Designing a minibinder against an ADF-H domain

An isoleucine projects from a helix of our target, an ADF-H domain-containing protein, with a small alanine and glycine about a turn further along. A 65-residue minibinder is modelled against this surface. All the structures and binding outcomes here are computed, and none is measured.

The target sequence is: MSNVNVCEIEDDVKEALKKFRFRKAETSAALILKVDKQAQKICIDELVEDTSLDDLQEVLPGHQPRYVVYTCRLAHPDGRVSFPMCFIYVTPRDCQTDLQIMYAGTKIAVQREANLPLAYEVRELDELTDEWLYSKLLK

The starting binder is: SVEELRAMSPEEQEERFVEALVEFAMFEEKEAEDATRKLMQSPKGYELLIAFYQSYLEYLEMLNQ

Predicted complex (target, then binder):
């Protein structure tokens, strides 16, 4: 009843985050995490290889939040190429209230487990685009 | 702290929950007010708000470094 975190992070999620963080990245990828409301746990939704954020919009639900750990190839104006890794909290409008609270309340724990300093949030799926992310990363 | 929050009047607790929902969960203010009022009516809903608020306090500590 009382407790520390709103949702627990399962061991397989922790291993997936670790594996994702240390992948040899020359292509984009997204690790998508979700709340299992009944179990009050964070679990793996999907790992998507070779995806843009624009394409990812089409696989993400329109009325549930998700945590997305995303990496992509970033070409800098000076010619350098990097592969930043970002934590993106996607929380569309029209989600169930208690579900939104569970995601928001567990967000810091998930971000800490992912160990990623770059964190961004979106309220609309149509905002989740490569152009948007590049504007954040190249500021 | 959560202990201090529980000791506040119900009106003060509502204000604190609404603030946290807007700032940390990105709720619209009306949405936060409605959710808080509804959830505080049951022990299970209240404990969800408390657990959420504890996470909000951790977030604020992160901002302070």
């Amino acid at each position: 009843m009382s407790n520390v975190n709103v949702c627990e992070i399962e061991d397989d999620v922790k291993e997936a985050l670790k594996k994702f963080r240390f992948r040899k990245a020359e292509t984009s990828a997204a690790l998508i995490l979700k709340v299992d409301k009944q179990a009050q746990k964070i679990c793996i939704d999907e790992l998507v290889e070779d995806t843009s954020l624009d394409d990812l919009q089409e696989v993400l639900p329109g009325h549930q939040p998700r945590y997305v750990v995303y990496t992509c190839r970033l070409a800098h104006p000076d010619g350098r190429v990097s592969f930043p890794m970002c934590f993106i909290y996607v929380t569309p409008r029209d989600c169930q209230t208690d579900l939104q609270i569970m995601y928001a309340g567990t967000k810091i724990a998930v971000q800490r487990e992912a160990n990623l300093p770059l964190a961004y949030e979106v309220r609309e799926l149509d905002e989740l685009t490569d152009e948007w992310l590049y504007s954040k990363l190249l500021k | 702290s959560v202990e201090e929050l529980r000791a506040m009047s119900p009106e003060e607790q509502e204000e604190r929950f609404v603030e946290a929902l807007v700032e940390f969960a990105m709720f619209e203010e009306k949405e936060a007010e409605d959710a808080t009022r509804k959830l505080m009516q049951s022990p299970k809903g209240y404990e969800l708000l408390i657990a959420f608020y504890q996470s909000y306090l951790e977030y604020l500590e992160m901002l302070n470094q």

That isoleucine is I101, and the binder surrounds it with L21 from helix 2, F27 from the following loop, and L48 and F52 from helix 4. Each trial makes one or more substitutions in the current lead, the best design so far.

How does F52V compare with the starting design? It is predicted to underperform. The binder's phenylalanine lies across target I101, A104 and G105, whereas valine reaches only I101, and binder L48 loses its contacts with target D98 and I101. Alanine and glycine leave a shallow surface that a broad ring probably covers better than a short branch can.

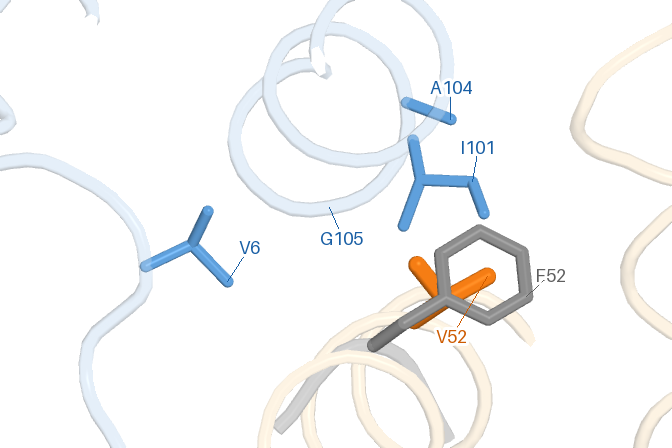
F52V near target V6, I101, A104 and G105, with the old side chain in gray, the new one in orange and target residues in blue. Only one of the repeated predictions is pictured each time, with dashes for its possible hydrogen bonds; the text goes by what most predictions agree on, which may be fewer bonds.

Suppose the binder carries F27M/S55A/M62E: is it a poorer binder? Yes, it is predicted to be far poorer. No reliable pose emerges, so only the old contacts offer clues. Alanine lacks the hydroxyl with which S55 can hydrogen-bond to the backbone of target G105, glutamate puts a charge where M62 meets target I108, and methionine replaces a ring lying against target T97, Q100 and I101. Any of these could contribute.

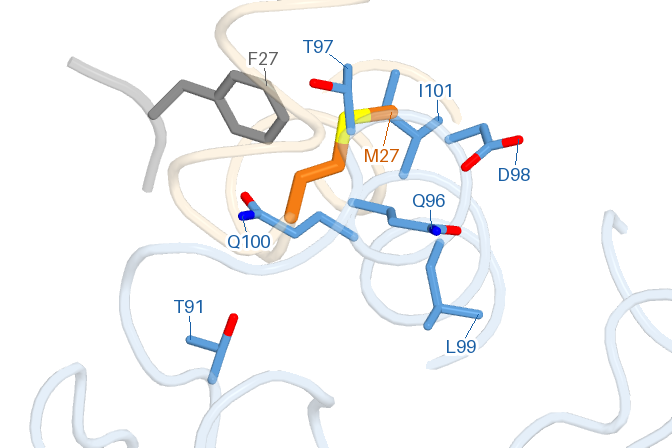
F27M laid onto the earlier pose, near target T97, Q100 and I101.

Does F27V enhance affinity, reduce it or leave it alone? It enhances predicted affinity, and this design becomes the current lead. The smaller loop residue keeps target T97 and Q100 but releases I101. Binder E58 gains contact with target I108, while binder M26 loses its backbone hydrogen bond to target R123. The ring may have crowded the fit, though these mixed changes do not settle it.

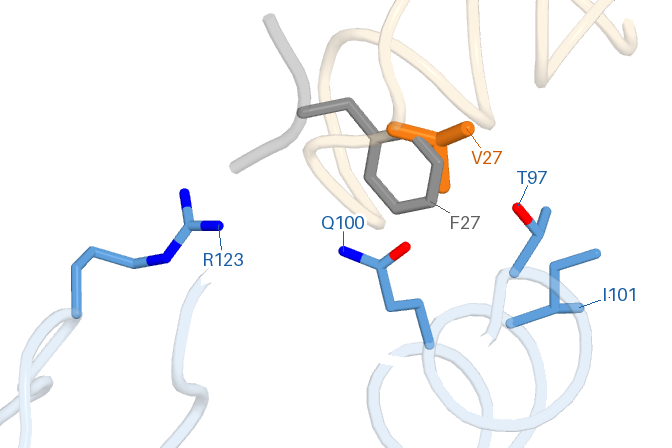
F27V with target T97, Q100, I101 and R123.

Does Q54N improve recognition of the target? No, modelled recognition is about the same, and Q54 stays. This helix 4 position only grazes target N3 with either amide, so shortening it probably has little to disturb.

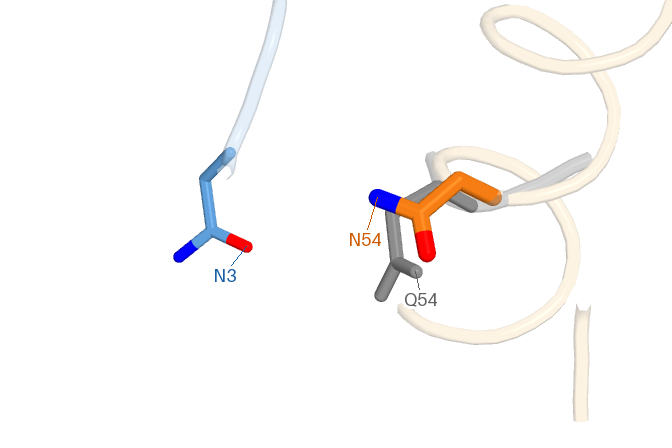
Q54N beside target N3.

What happens to affinity with V2A/L21N/E58Y? Predicted affinity falls sharply. Binder position 2 has no lasting target contact either way. Asparagine at 21 still meets target I101, but offers a polar amide to a hydrocarbon. Tyrosine at 58 touches target N3, I108 and R112, and trades the salt bridge with R112 for a hydrogen bond. Both interface changes are plausible costs, but their effects cannot be separated.

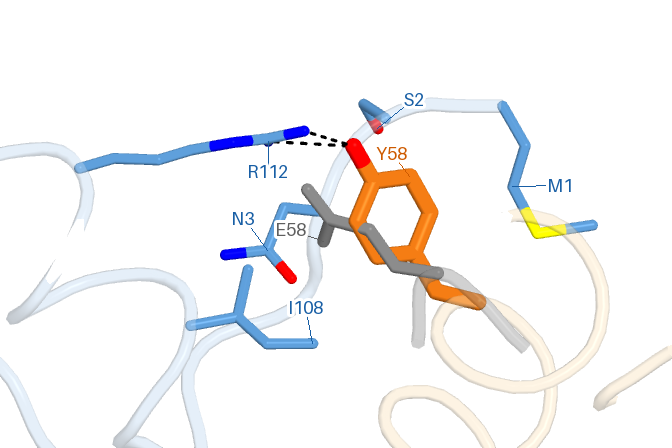
E58Y with target N3, I108 and R112.

Does L21V leave binding unchanged? No, predicted binding goes up, and V21 joins V27 in the current lead. Valine keeps the nonpolar contact with target I101, while binder A25 now reaches I101 and binder A35 reaches target T97. A shorter side chain seems to let these small neighbours settle against the target helix.

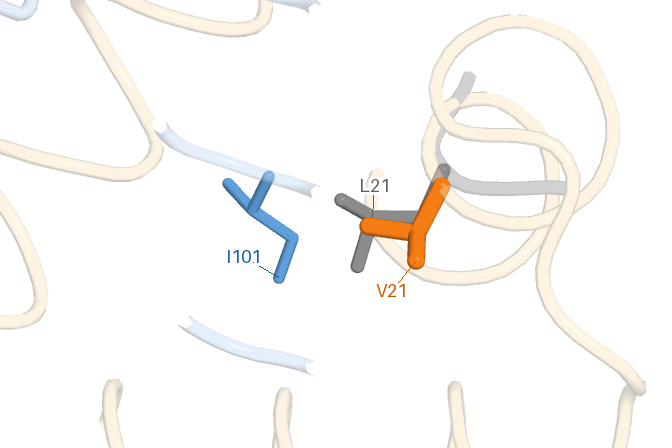
L21V beside target I101.

How does A25Q fare against the current lead? It is expected to underperform by a wide margin. The helix 2 alanine tucks against target Q100 and I101, and with glutamine the binder cannot be placed with confidence. The likely reading is that a space suited to a methyl group cannot take a long polar side chain.

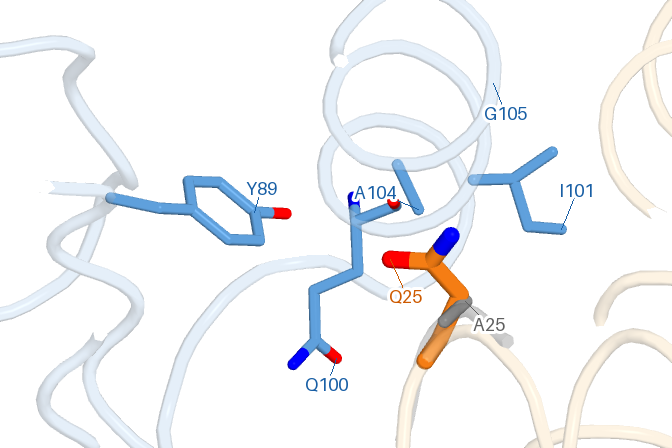
A25Q laid onto the earlier pose, near target Y89, Q100, I101 and A104.

Would F52I make this a poorer binder? Yes, a much poorer one in the prediction. Phenylalanine rests on target I101 and G105 in the current lead, but isoleucine sits over A104 and G105, and the whole binder shifts. New hydrogen bonds form to target R123 and T97, while binder A25, A35 and A51 lose packing contacts. The polar gains apparently cannot make up for the disturbed fit.

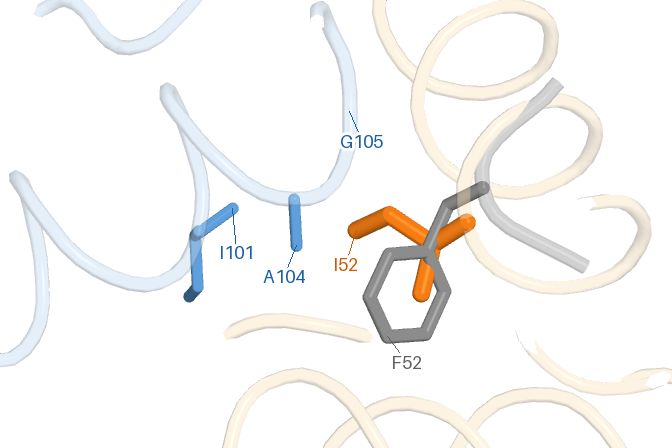
F52I with the old binder laid onto the new pose, near target I101, A104 and G105.

Is F24D helpful, harmful or neutral for affinity? It is computed to be very harmful. The helix 2 phenylalanine leans on target A104, which aspartate hardly reaches. Besides losing that packing, the change probably leaves a carboxylate beside a nonpolar patch that does little to stabilise a charge.

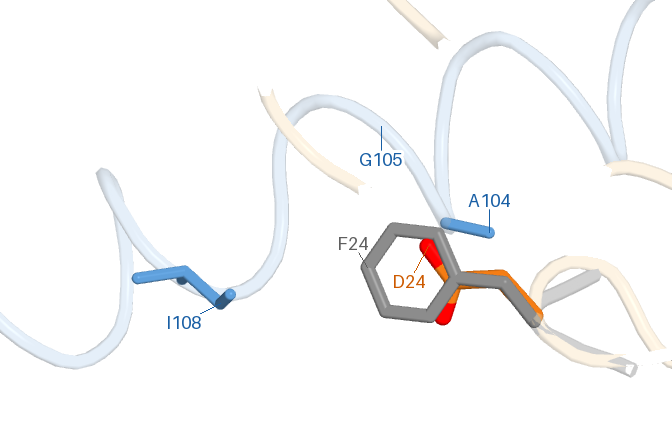
F24D with target A104, G105 and I108.

Does A25Y/L48D/Q54K give better recognition? No, predicted recognition worsens greatly, and no dependable pose remains. Tyrosine brings bulk to the alanine's spot against target Q100 and I101, and aspartate brings charge to where L48 meets target V6 and M102. Both look more disruptive than lysine at 54, where glutamine only brushes target M1, but that is an inference.

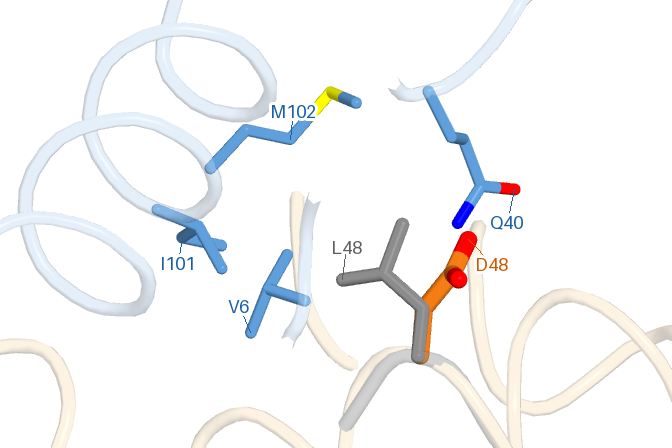
L48D laid onto the earlier pose, near target V6, Q40, I101 and M102.

How does affinity respond to L48W? Predicted affinity drops steeply. Tryptophan keeps the leucine's contacts with target V6 and M102 and adds I101. However, binder A35, A51 and E58 lose their packing against target T97, V6 and I108, respectively. The large ring may act as a wedge, touching more locally while loosening the interface elsewhere.

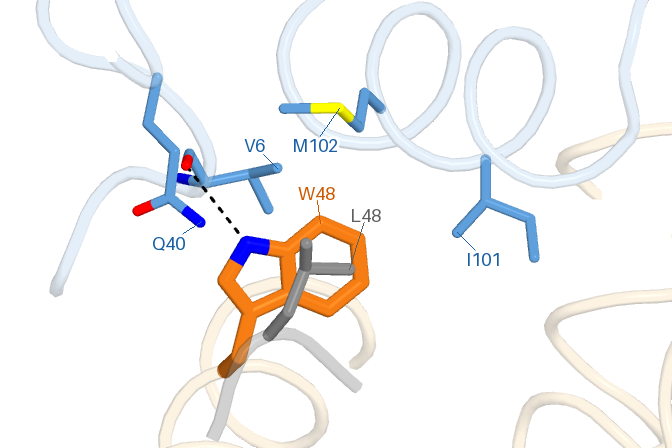
L48W with target V6, Q40, I101 and M102.

Is binding the same after V27E/E31D/F52W? No, computed binding goes far down, and the binder's placement becomes uncertain. Glutamate adds charge where V27 meets target T97 and Q100, and tryptophan enlarges the ring over target I101 and G105. E31, in binder helix 3, only skims T97 beforehand. Charge or crowding could be responsible, and this trial cannot say which.

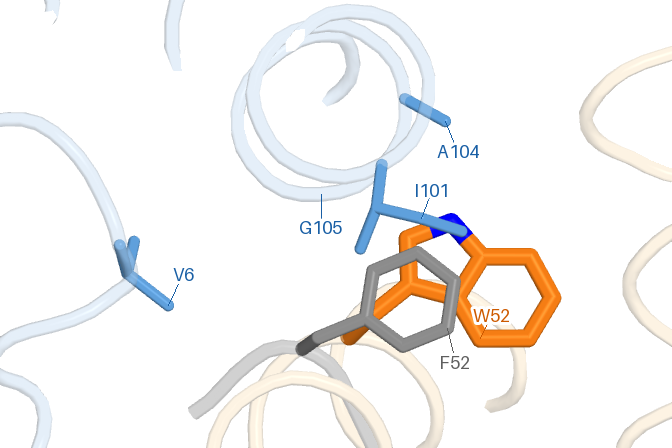
F52W with target V6, I101, A104 and G105.

How does E19Q/V21L/E31D measure up to the current lead? It is predicted to fall short. Before and after, binder position 19 has no persistent target contact and position 31 scarcely meets target T97. Leucine at 21 still touches target I101, but the binder loses the very A25 and A35 contacts that came with valine. That mirror image of L21V suggests the reversal is the main cost.

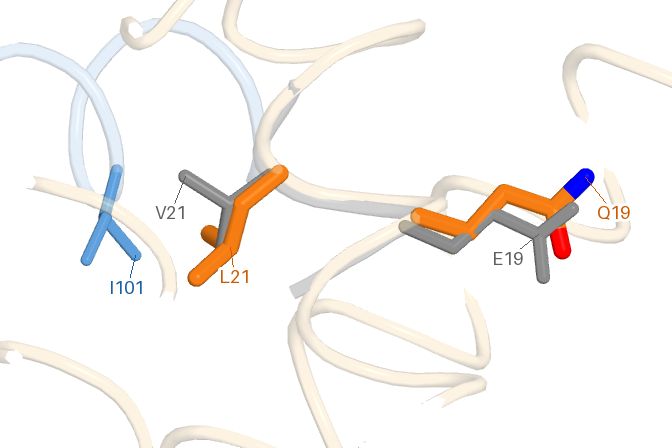
V21L and E19Q, shown with target I101.

Suppose F52L is present: does the binder get worse? Yes, it is modelled as far worse. Leucine keeps target I101 but touches A104 in place of G105, and binder E31 gains a hydrogen bond to target T97. These contacts hardly explain so large a loss. Together with valine and isoleucine, though, the result suggests that position 52 needs the flat shape of phenylalanine as well as its hydrophobicity.

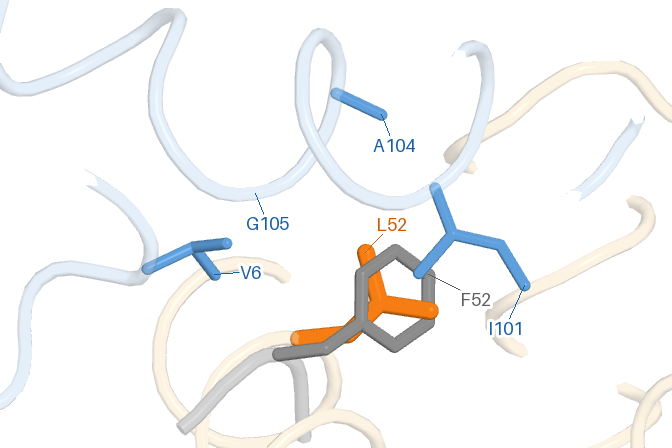
F52L with target V6, I101, A104 and G105.

Does S1G/F24L/L39Y count as affinity-enhancing, reducing or neutral? It is predicted to be enhancing, and all three substitutions enter the current lead. Binder position 1 makes no regular target contact, and leucine at 24 preserves the packing on target A104 that aspartate gives up. In helix 3, L39 only grazes target I101, whereas Y39 hydrogen-bonds to target D98. Binder K38 also forms a salt bridge with D98, and binder F52 gains target V6, though A35 leaves target T97. The pairing with D98 is an appealing explanation, but no substitution here is tested alone.

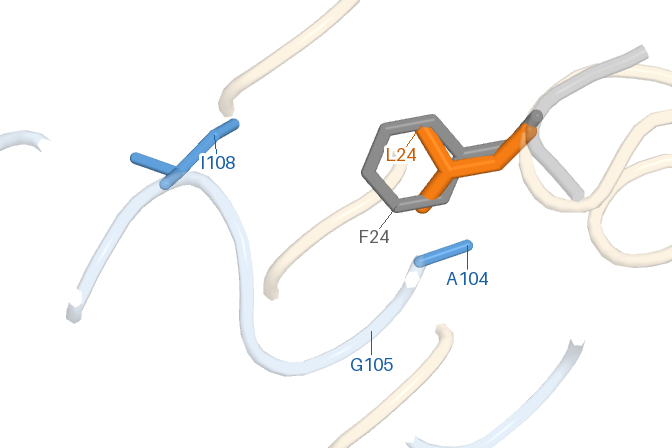
F24L with target A104, G105 and I108.

Does K38M sharpen recognition? No, predicted recognition is essentially unaffected, so K38 stays. Methionine loses the salt bridge to target D98 and finds no stable partner, while binder Y39 picks up target I101. The salt bridge may be worth little, as is common for charges exposed to water, or the new packing may offset its loss.

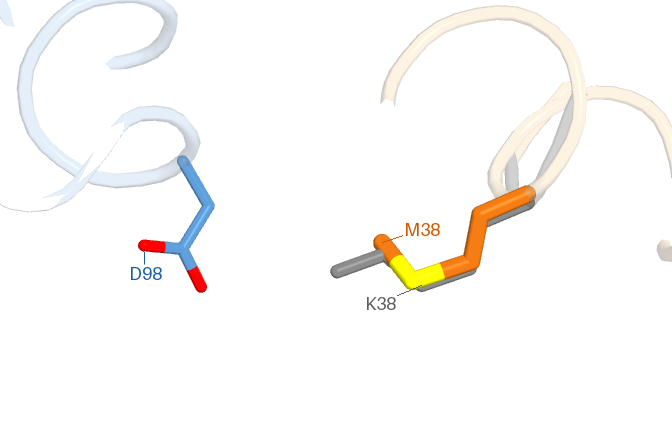
K38M beside target D98.

What does L24W/M26D/V27Q do to affinity? Predicted affinity falls a long way. Tryptophan extends beyond target A104 to Y89 and E121, with hydrogen bonds to E121 and, through backbone, R123. Glutamine trades target Q100 for hydrogen bonds to T97 and the C95 backbone. Aspartate, however, gives up the packing of M26 against target E121 and R123. The binder also shifts, parting its A25 from target I101 and its F52 from target V6, and breaking the S55 hydrogen bond to target G105. The new bonds seem to come at the expense of the central fit, though no single substitution can be blamed.

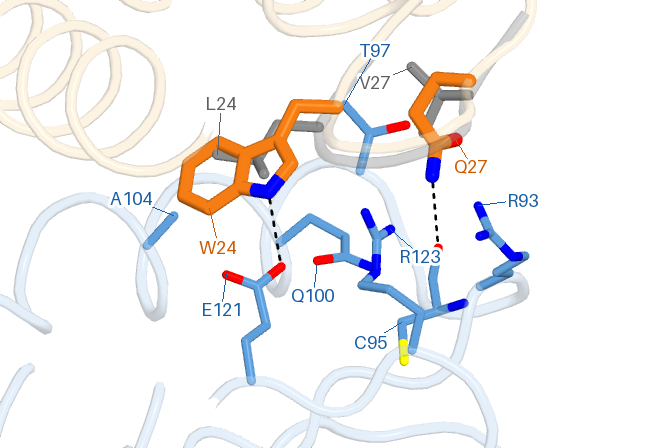
L24W and V27Q with the old binder laid onto the new pose, near target C95, T97, Q100, A104, E121 and R123.

The best design overall carries S1G/L21V/F24L/F27V/L39Y. It is predicted to bind far better than the start, with a confidently modelled interface.

Its sequence is: GVEELRAMSPEEQEERFVEAVVELAMVEEKEAEDATRKYMQSPKGYELLIAFYQSYLEYLEMLNQ

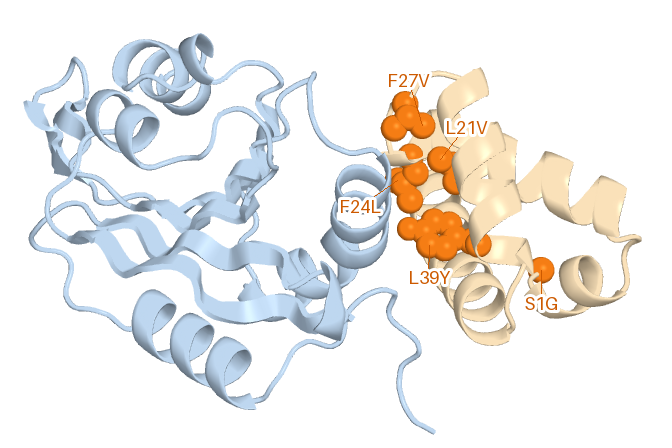
The final complex, with the target in pale blue, the binder in pale orange and side chains that differ from the start as orange spheres.

The predictions favor a close, mostly nonpolar fit around target I101, A104 and G105. On the binder, that means phenylalanine at 52, alanine at 25, and compact valines at 21 and 27, each of which improves on a larger residue. Leucine suits position 48 beside target V6, and a nonpolar residue such as leucine suits position 24 against target A104.

Around this centre, the favored design sets M26 against target E121 and R123, A51 against target V4 and V6, and M62 against target I108. Its S55 hydrogen-bonds to the backbone of target G105, its E58 pairs with target R112, and its Y39 bonds to target D98, although none of these is tested in isolation. The salt bridge from binder K38 appears dispensable.

The predictions argue against aliphatic replacements at binder position 52, larger side chains at 25 or 48, and aspartate at 24. Extra hydrogen bonds are a poor trade when they come with a shift that loosens the packing around target I101.